User: The target is a carrier domain-containing protein from Actinokineospora. The site is largely helical and mixes nonpolar side chains with acidic and polar ones, so a binder must cover greasy surface without stranding groups that need water or a partner. How does this nanobody cope?

Target sequence: MCISHEIAGMVRQVAQSCGGQVPEIGPNATLEGDLRFDSVDLAALQAALARRFGPGVDLPAHVNSLPLEAIIGLTVADVVDHVRAAVAG

Starting nanobody: ELQLVESGGGLVQAGGSLTVSCAASGRGFSTYSMGWSRQAPGKERELVAVIGGSGKTFYADTVKGRFTISRDNAKNTLYLQMNSLKPEDTAMYYCAAYRILALRPDYWGQGTQVTVSG

Predicted structure:
Amino acid sequence: MCISHEIAGMVRQVAQSCGGQVPEIGPNATLEGDLRFDSVDLAALQAALARRFGPGVDLPAHVNSLPLEAIIGLTVADVVDHVRAAVAG
Amino acid sequence: ELQLVESGGGLVQAGGSLTVSCAASGRGFSTYSMGWSRQAPGKERELVAVIGGSGKTFYADTVKGRFTISRDNAKNTLYLQMNSLKPEDTAMYYCAAYRILALRPDYWGQGTQVTVSG
Repeated sequence: MCISHEIAGMVRQVAQSCGGQVPEIGPNATLEGDLRFDSVDLAALQAALARRFGPGVDLPAHVNSLPLEAIIGLTVADVVDHVRAAVAG
Repeated sequence: ELQLVESGGGLVQAGGSLTVSCAASGRGFSTYSMGWSRQAPGKERELVAVIGGSGKTFYADTVKGRFTISRDNAKNTLYLQMNSLKPEDTAMYYCAAYRILALRPDYWGQGTQVTVSG
């Protein structure tokens, strides 16, 4: 199972904490618009990422460096790309 | 703009309990995610807990099961109930308000000191 599938699974688990069923999460799903993540969900996702991939993964620091329109458009694929860069470094 | 003022810190015995509060002034309290972070001497500030406008919560593993975050939107107040306190919980505790899409706080309070004696 590749990193993208692992991360999609983490995103699904975080999204499921809001109740209801979560549909299949594609790489183009946006965290804010499609999955309705907020700061609580982002904190939960970061905790999962750090546990799996180590403390070098800091998704909140990455998000905080982005302009608002990029934050609104942030996708599952973008999270995957960020994690890959962090673990490769 | 939201201004945040913490209170309720103090000296407490290990195993004891303490509640710290954060009074917010300004508009839109209910639209922010709110949280507590703490900083011990010589250490980086760490996230303790976050609560969303809907009441969803997140806790750092180091405090899970011992600390409870809550909010009262009618009073513009955030709370942290701390139980089973340990000396390692000694820190300056900061209230924070977050944009709904980010974990970087838009606003911080000045902090309230919690000291847990062994």

Expert: We can compare each mutant with the parent sequence, meaning the best design so far. The structures, and whether a mutation strengthens, weakens or preserves binding, are computed rather than measured. Numbering runs sequentially along each chain, not by an antibody scheme.

User: If the binder carried F58N and R104E, would its binding get stronger?

Expert: No, it is predicted to weaken. CDR2 loses an aromatic ring and CDR3 has a charge reversed, but neither this mutant nor the starting design has a reliable pose, so contacts cannot explain it.

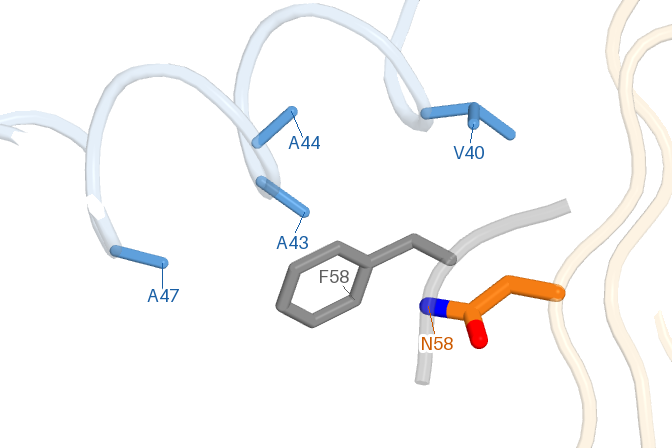
F58N is shown with target Val40, Ala43, Ala44 and Ala47, the old side chain in gray, the new in orange and the target residues in blue. Each close-up shows one of several predicted models, with close polar atoms joined by dashes; the text goes by what most predictions agree on, which may be fewer bonds.

User: Is the V50F, L103T mutant predicted to bind more strongly?

Expert: No, it is predicted to bind more weakly. It adds bulk in CDR2 and puts a smaller, polar residue in CDR3. Its placement is again uncertain, and neither mutation can be blamed alone.

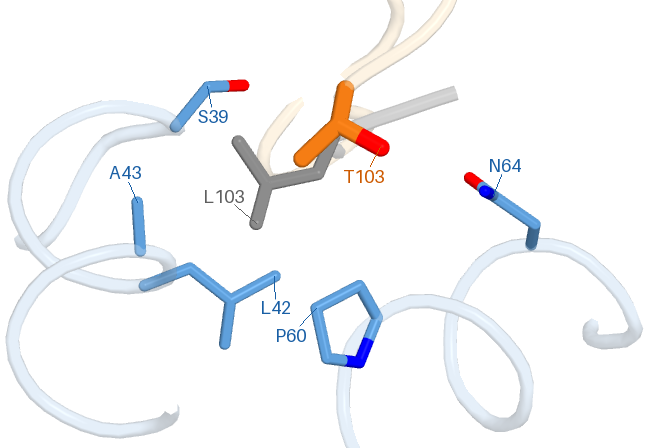
L103T is shown with target Ser39, Leu42, Ala43 and Pro60.

User: Is A102S neutral as far as binding goes?

Expert: No, it is predicted to be highly beneficial, and this becomes the parent sequence. The nanobody now has a credible pose, with the backbone of its CDR3 Ser102 hydrogen-bonded to target Ser39. Alanine has the same backbone, so serine may help indirectly, perhaps through the loop's shape.

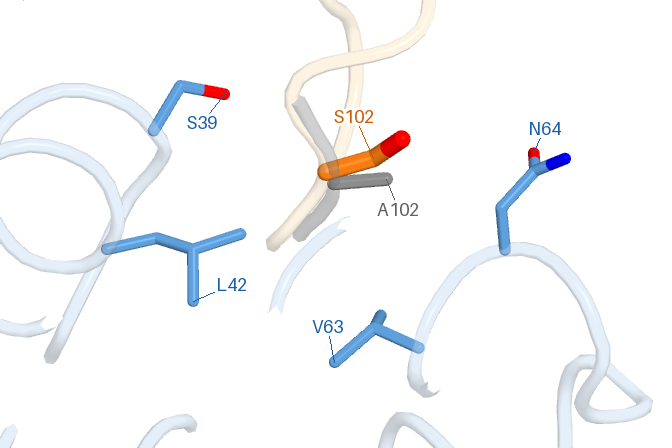
A102S is shown with target Ser39, Leu42, Val63 and Asn64.

User: Would L103R strengthen binding?

Expert: No, predicted binding falls sharply. In CDR3, Leu103 rests against target Ser39, Leu42, Ala43 and Pro60, whereas arginine leaves no dependable pose. This mostly nonpolar patch probably offers a long, charged side chain little compensation for shedding water.

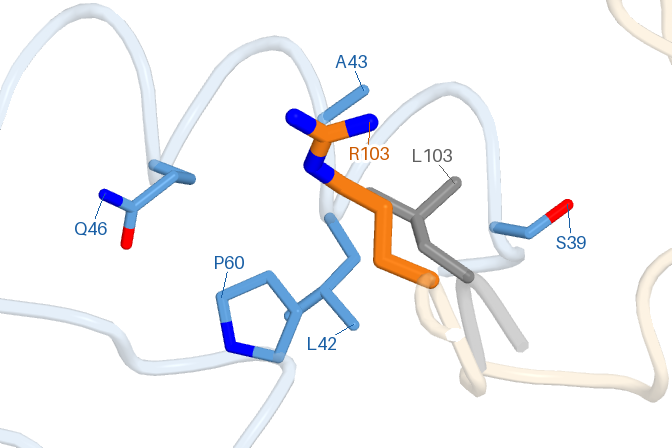
L103R is shown with target Leu42, Ala43, Gln46 and Pro60.

User: Is the M34L, I100G mutant expected to bind more strongly?

Expert: Yes, modelled binding improves, and both mutations join the parent sequence. Binder position 34, in CDR1, makes no lasting target contact either way. In CDR3, Gly100 gives up isoleucine's packing against target Leu68 and Ile71, but keeps its backbone hydrogen bond to target Ser39 and adds one to that residue's backbone. Binder Leu101 now reaches target Ile71. The loop may settle closer, though neither mutation is tested alone.

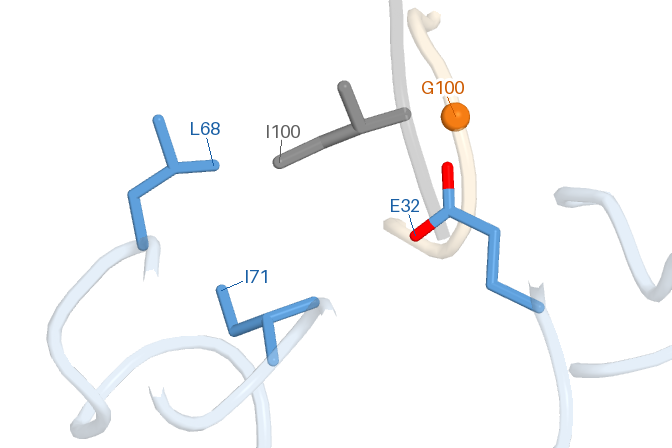
I100G is shown with target Glu32, Leu68 and Ile71.

User: Is Y98H a neutral change?

Expert: No, it is predicted to be very detrimental. CDR3's Tyr98 lies against target Ser39, while histidine hydrogen-bonds to it, and binder Gly100 and Ser102 each lose a backbone hydrogen bond to that serine. Binder Ser102 gains a bond to target Asn64, and binder Leu101 trades target Glu32 for Asp38. The new bond seems to disturb a better arrangement.

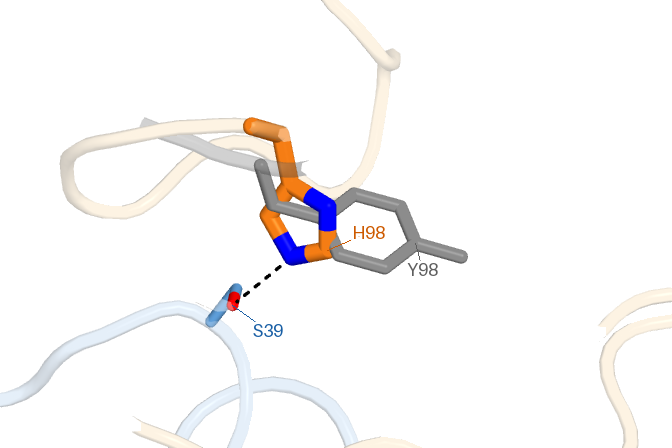
Y98H is shown with target Ser39.

User: If the binder carried K56Y and S102W, would it bind more tightly?

Expert: No, it is expected to bind far more weakly, with no trustworthy pose. Lys56 in CDR2 forms salt bridges with target Asp38 and Asp41 and touches target Cys18 and Val40. Tyrosine cannot supply that charge, and tryptophan may crowd CDR3 where its backbone meets target Ser39. Either could be responsible.

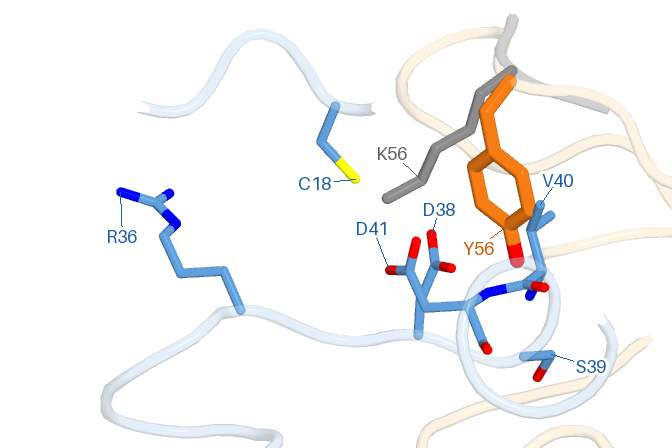
K56Y, laid onto the parent's pose, is shown with target Cys18, Asp38, Val40 and Asp41.

User: Is the I51W mutant predicted to bind more strongly?

Expert: No, its computed binding is weaker. This CDR2 residue only grazes target Val40 before and after, so the contacts do not explain the loss.

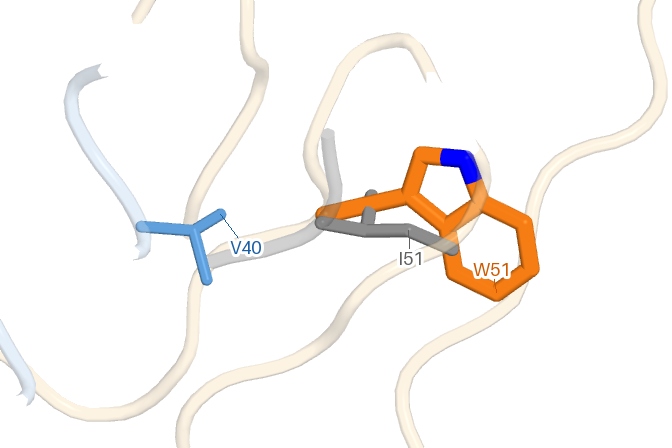
I51W is shown with target Val40.

User: Does L103V leave binding unchanged?

Expert: No, the predicted loss is large. Valine keeps target Leu42 and Pro60 but misses Ser39 and Ala43, while binder Leu101 exchanges target Leu31 for Asp38. Being nonpolar is apparently insufficient here: leucine's extra reach and later branching probably fit the patch better.

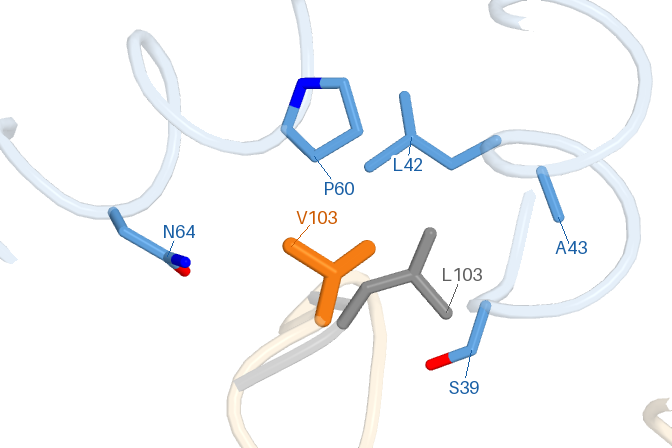
L103V is shown with target Ser39, Leu42, Ala43 and Pro60.

User: Would binding get stronger with V50Y?

Expert: No, it is predicted to weaken greatly. Val50 in CDR2 sits against target Val40, and with tyrosine the complex has no convincing arrangement. A large ring may not fit where these two small side chains meet.

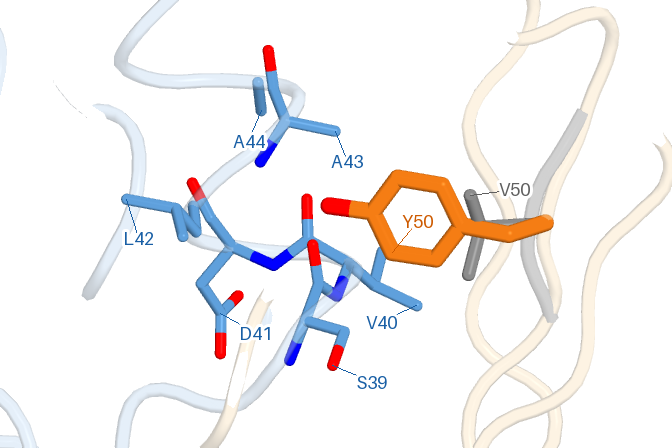
V50Y, laid onto the parent's pose, is shown with target Ser39, Val40 and Ala43.

User: Is the S102Q, L103V mutant expected to bind more strongly?

Expert: No, it is expected to bind much more weakly. Binder Gln102 lacks serine's backbone hydrogen bond and merely brushes target Ser39, Asn64 and Ile71. Binder Val103 misses target Ala43, while binder Leu101 gains target Asp38. L103V alone is already very costly, so glutamine's share is unclear.

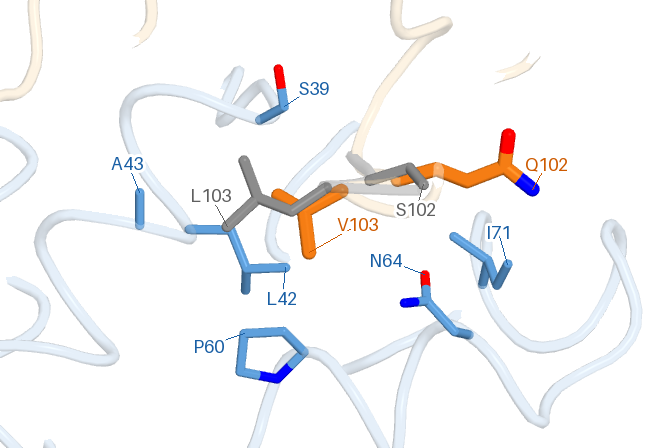
L103V and S102Q are shown with target Ser39, Leu42, Ala43, Pro60 and Asn64.

User: Are V50T and L103F neutral together?

Expert: No, they are computed to be strongly detrimental, and the pose becomes uncertain. Threonine brings a hydroxyl to the nonpolar contact with target Val40, and phenylalanine may be too broad for leucine's place by target Leu42 and Pro60. Their effects cannot be separated.

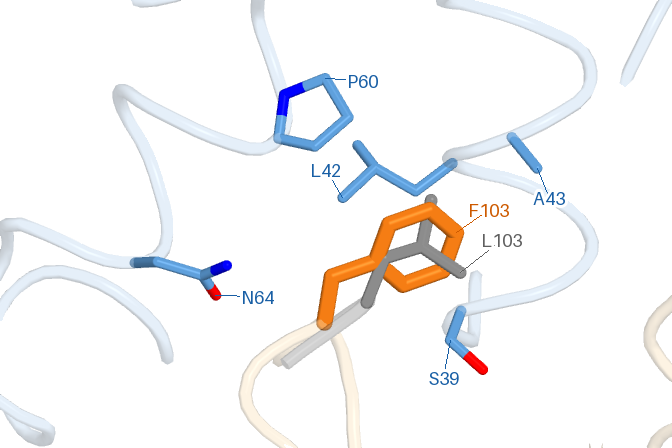
L103F is shown with target Ser39, Leu42, Ala43 and Pro60.

User: If the binder carried Y98F and G100L, would binding improve?

Expert: No, it is predicted to weaken. Binder Phe98 still lies against target Ser39, and binder Leu100 keeps both backbone hydrogen bonds, so those do not require glycine. Leucine also reaches target Leu68, but binder Leu101 loses target Glu32 and Ile71. Bulk at position 100 may displace its neighbour, although the missing tyrosine hydroxyl could also matter.

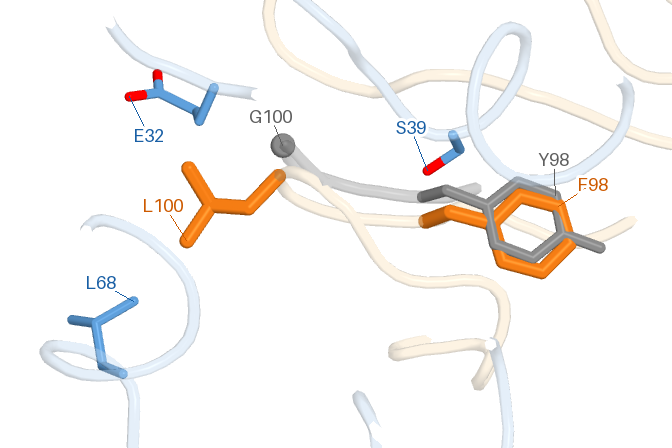
G100L and Y98F are shown with target Glu32, Ser39 and Leu68.

User: Is the L101W mutant predicted to bind more strongly?

Expert: No, modelled binding is weaker. CDR3's Leu101 nestles among target Leu31, Glu32, Phe37, Leu42 and Ile71. Tryptophan keeps these, adds target Asp38, Val63 and Leu74, and hydrogen-bonds to the backbone of Ile71. Binder Val50 also gains target Ser39, but binder Gly100 loses its bond to that serine's backbone. The larger ring may gain its contacts at the expense of the loop's fit.

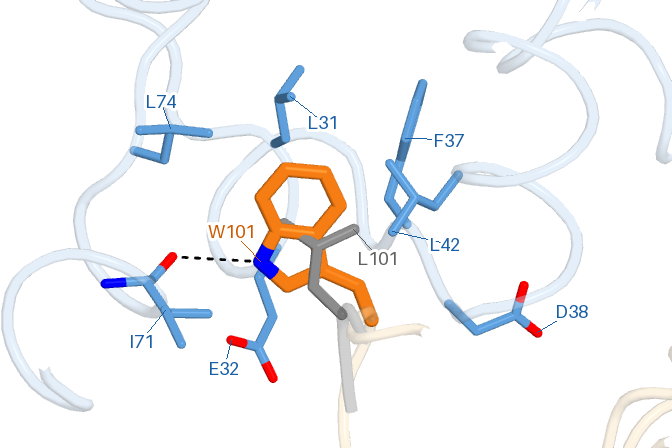
L101W is shown with target Leu31, Phe37, Leu42, Ile71 and Leu74.

User: Is T57Q with F58T a neutral change?

Expert: No, it is predicted to be very harmful. In CDR2, position 57 only skims target Val40 either way. Binder Phe58 covers target Ala43, Ala44 and Ala47, whereas threonine reaches just Ala43 and Val40. Alanines leave a flat helix face suited to a ring, so losing it is the likelier cause, though this is not isolated.

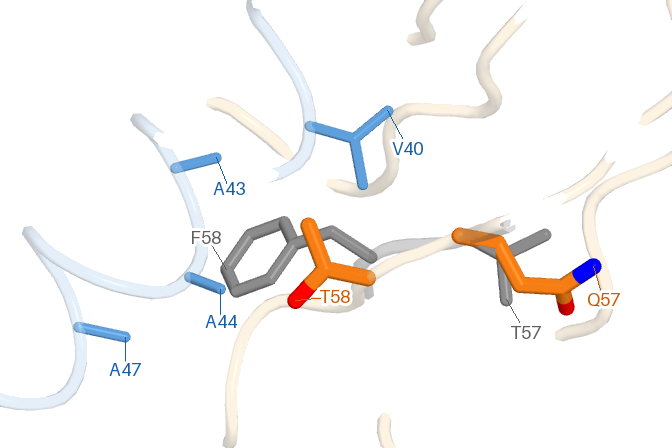
F58T and T57Q are shown with target Val40, Ala43, Ala44 and Ala47.

User: Would L103E make binding stronger?

Expert: No, predicted binding drops steeply, and no reliable pose remains. Glutamate puts a carboxylate where leucine meets target Leu42, Ala43 and Pro60. Arginine also fares badly, suggesting that this patch suits neither charge.

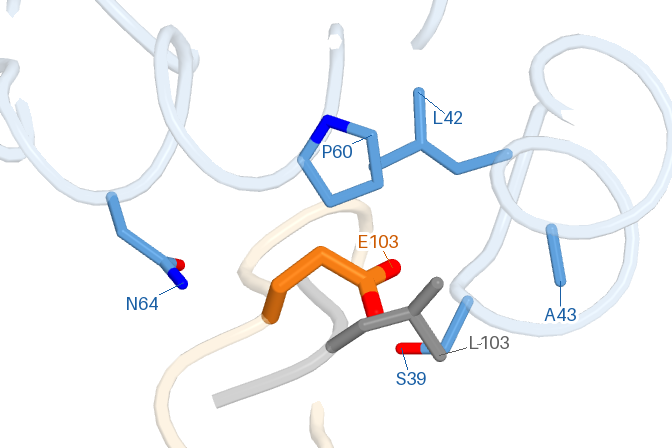
L103E is shown with target Ser39, Leu42, Ala43 and Pro60.

User: Is the K56Q, L101A mutant expected to bind more strongly?

Expert: No, it is expected to bind more weakly. Binder Gln56 keeps target Val40 but loses Cys18 and both salt bridges. Binder Ala101 keeps target Glu32 and Phe37 but falls short of Leu31, Leu42 and Ile71. Binder Val50 gains target Ser39, and binder Arg104 a backbone hydrogen bond to target Asn64, apparently too little to offset the combined loss of charge and packing.

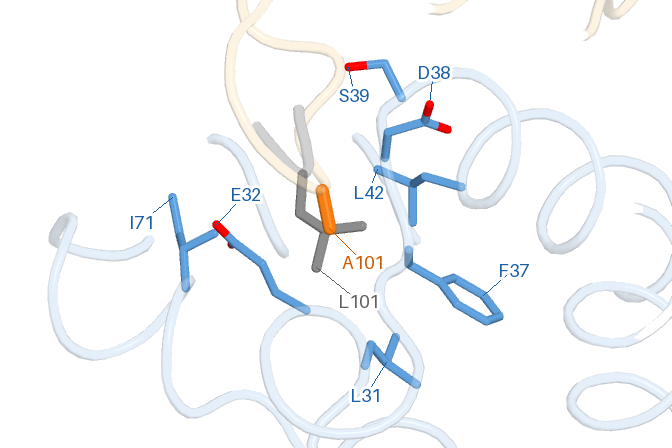
L101A is shown with target Leu31, Glu32, Phe37, Leu42 and Ile71.

User: Is R104Y neutral as far as binding goes?

Expert: No, it is predicted to be beneficial, and it joins the parent sequence. Arg104 in CDR3 hardly reaches target Asn64, while tyrosine lies against target Pro60, Ala61 and Asn64. Binder Leu101 also swaps target Glu32 for Asp38. Aromatic rings stack well on proline, which plausibly explains the gain.

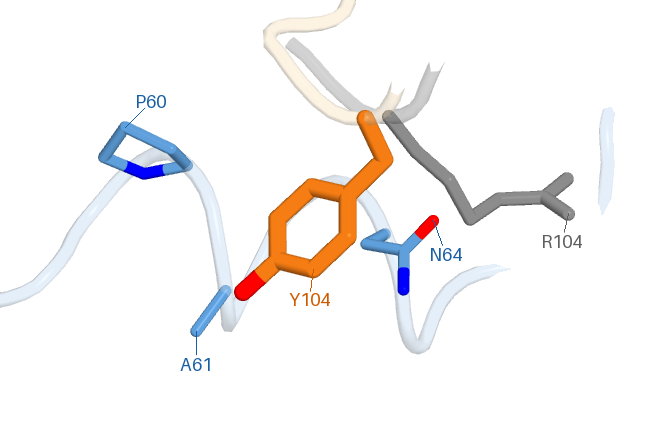
R104Y is shown with target Pro60, Ala61 and Asn64.

User: If the binder carried F58W, would its binding get stronger?

Expert: No, predicted binding stays about the same, so the parent sequence keeps Phe58. Tryptophan retains target Ala43 and Ala44 but loses Ala47. Either ring seems adequate on this helix face, with no reward for extra size.

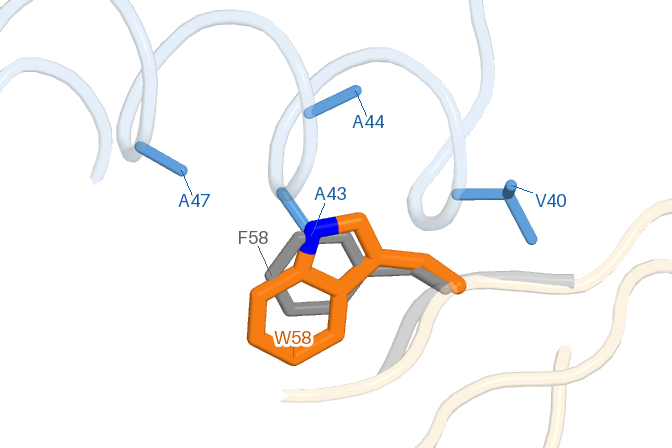
F58W is shown with target Val40, Ala43, Ala44 and Ala47.

User: Which design comes out best overall?

Expert: The one carrying M34L, I100G, A102S and R104Y. It has a confidently modelled interface and is predicted to bind far better than the start.

Final sequence: ELQLVESGGGLVQAGGSLTVSCAASGRGFSTYSLGWSRQAPGKERELVAVIGGSGKTFYADTVKGRFTISRDNAKNTLYLQMNSLKPEDTAMYYCAAYRGLSLYPDYWGQGTQVTVSG

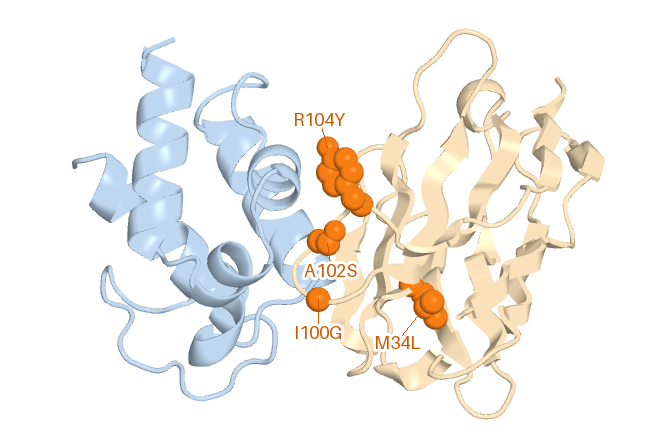
The whole final complex is shown with the target pale blue, the binder pale orange and the side chains that differ from the start as orange spheres.

User: What does this target want from a binder?

Expert: The predictions favor a CDR3 whose backbone hydrogen-bonds to target Ser39 from Gly100 and Ser102, with binder Tyr98 alongside. They favor leucine at binder position 101, against target Leu31, Phe37, Leu42 and Ile71, and again at 103, against target Leu42, Ala43 and Pro60. Binder Tyr104 extends that surface over target Pro60 and Ala61.

In CDR2, they favor compact Val50 against target Val40, positive Lys56 by target Asp38 and Asp41, and an aromatic ring at 58 over the target's alanines, although the case for lysine rests on double mutants. Framework Asp61 adds a salt bridge to target Arg51 that no mutant tests.

They disfavor charge or a shorter side chain at binder position 103, histidine at 98, and large rings at 50, 51 or 101. Extra contacts appear to be a poor trade when they cost the loop its backbone hydrogen bonds to target Ser39.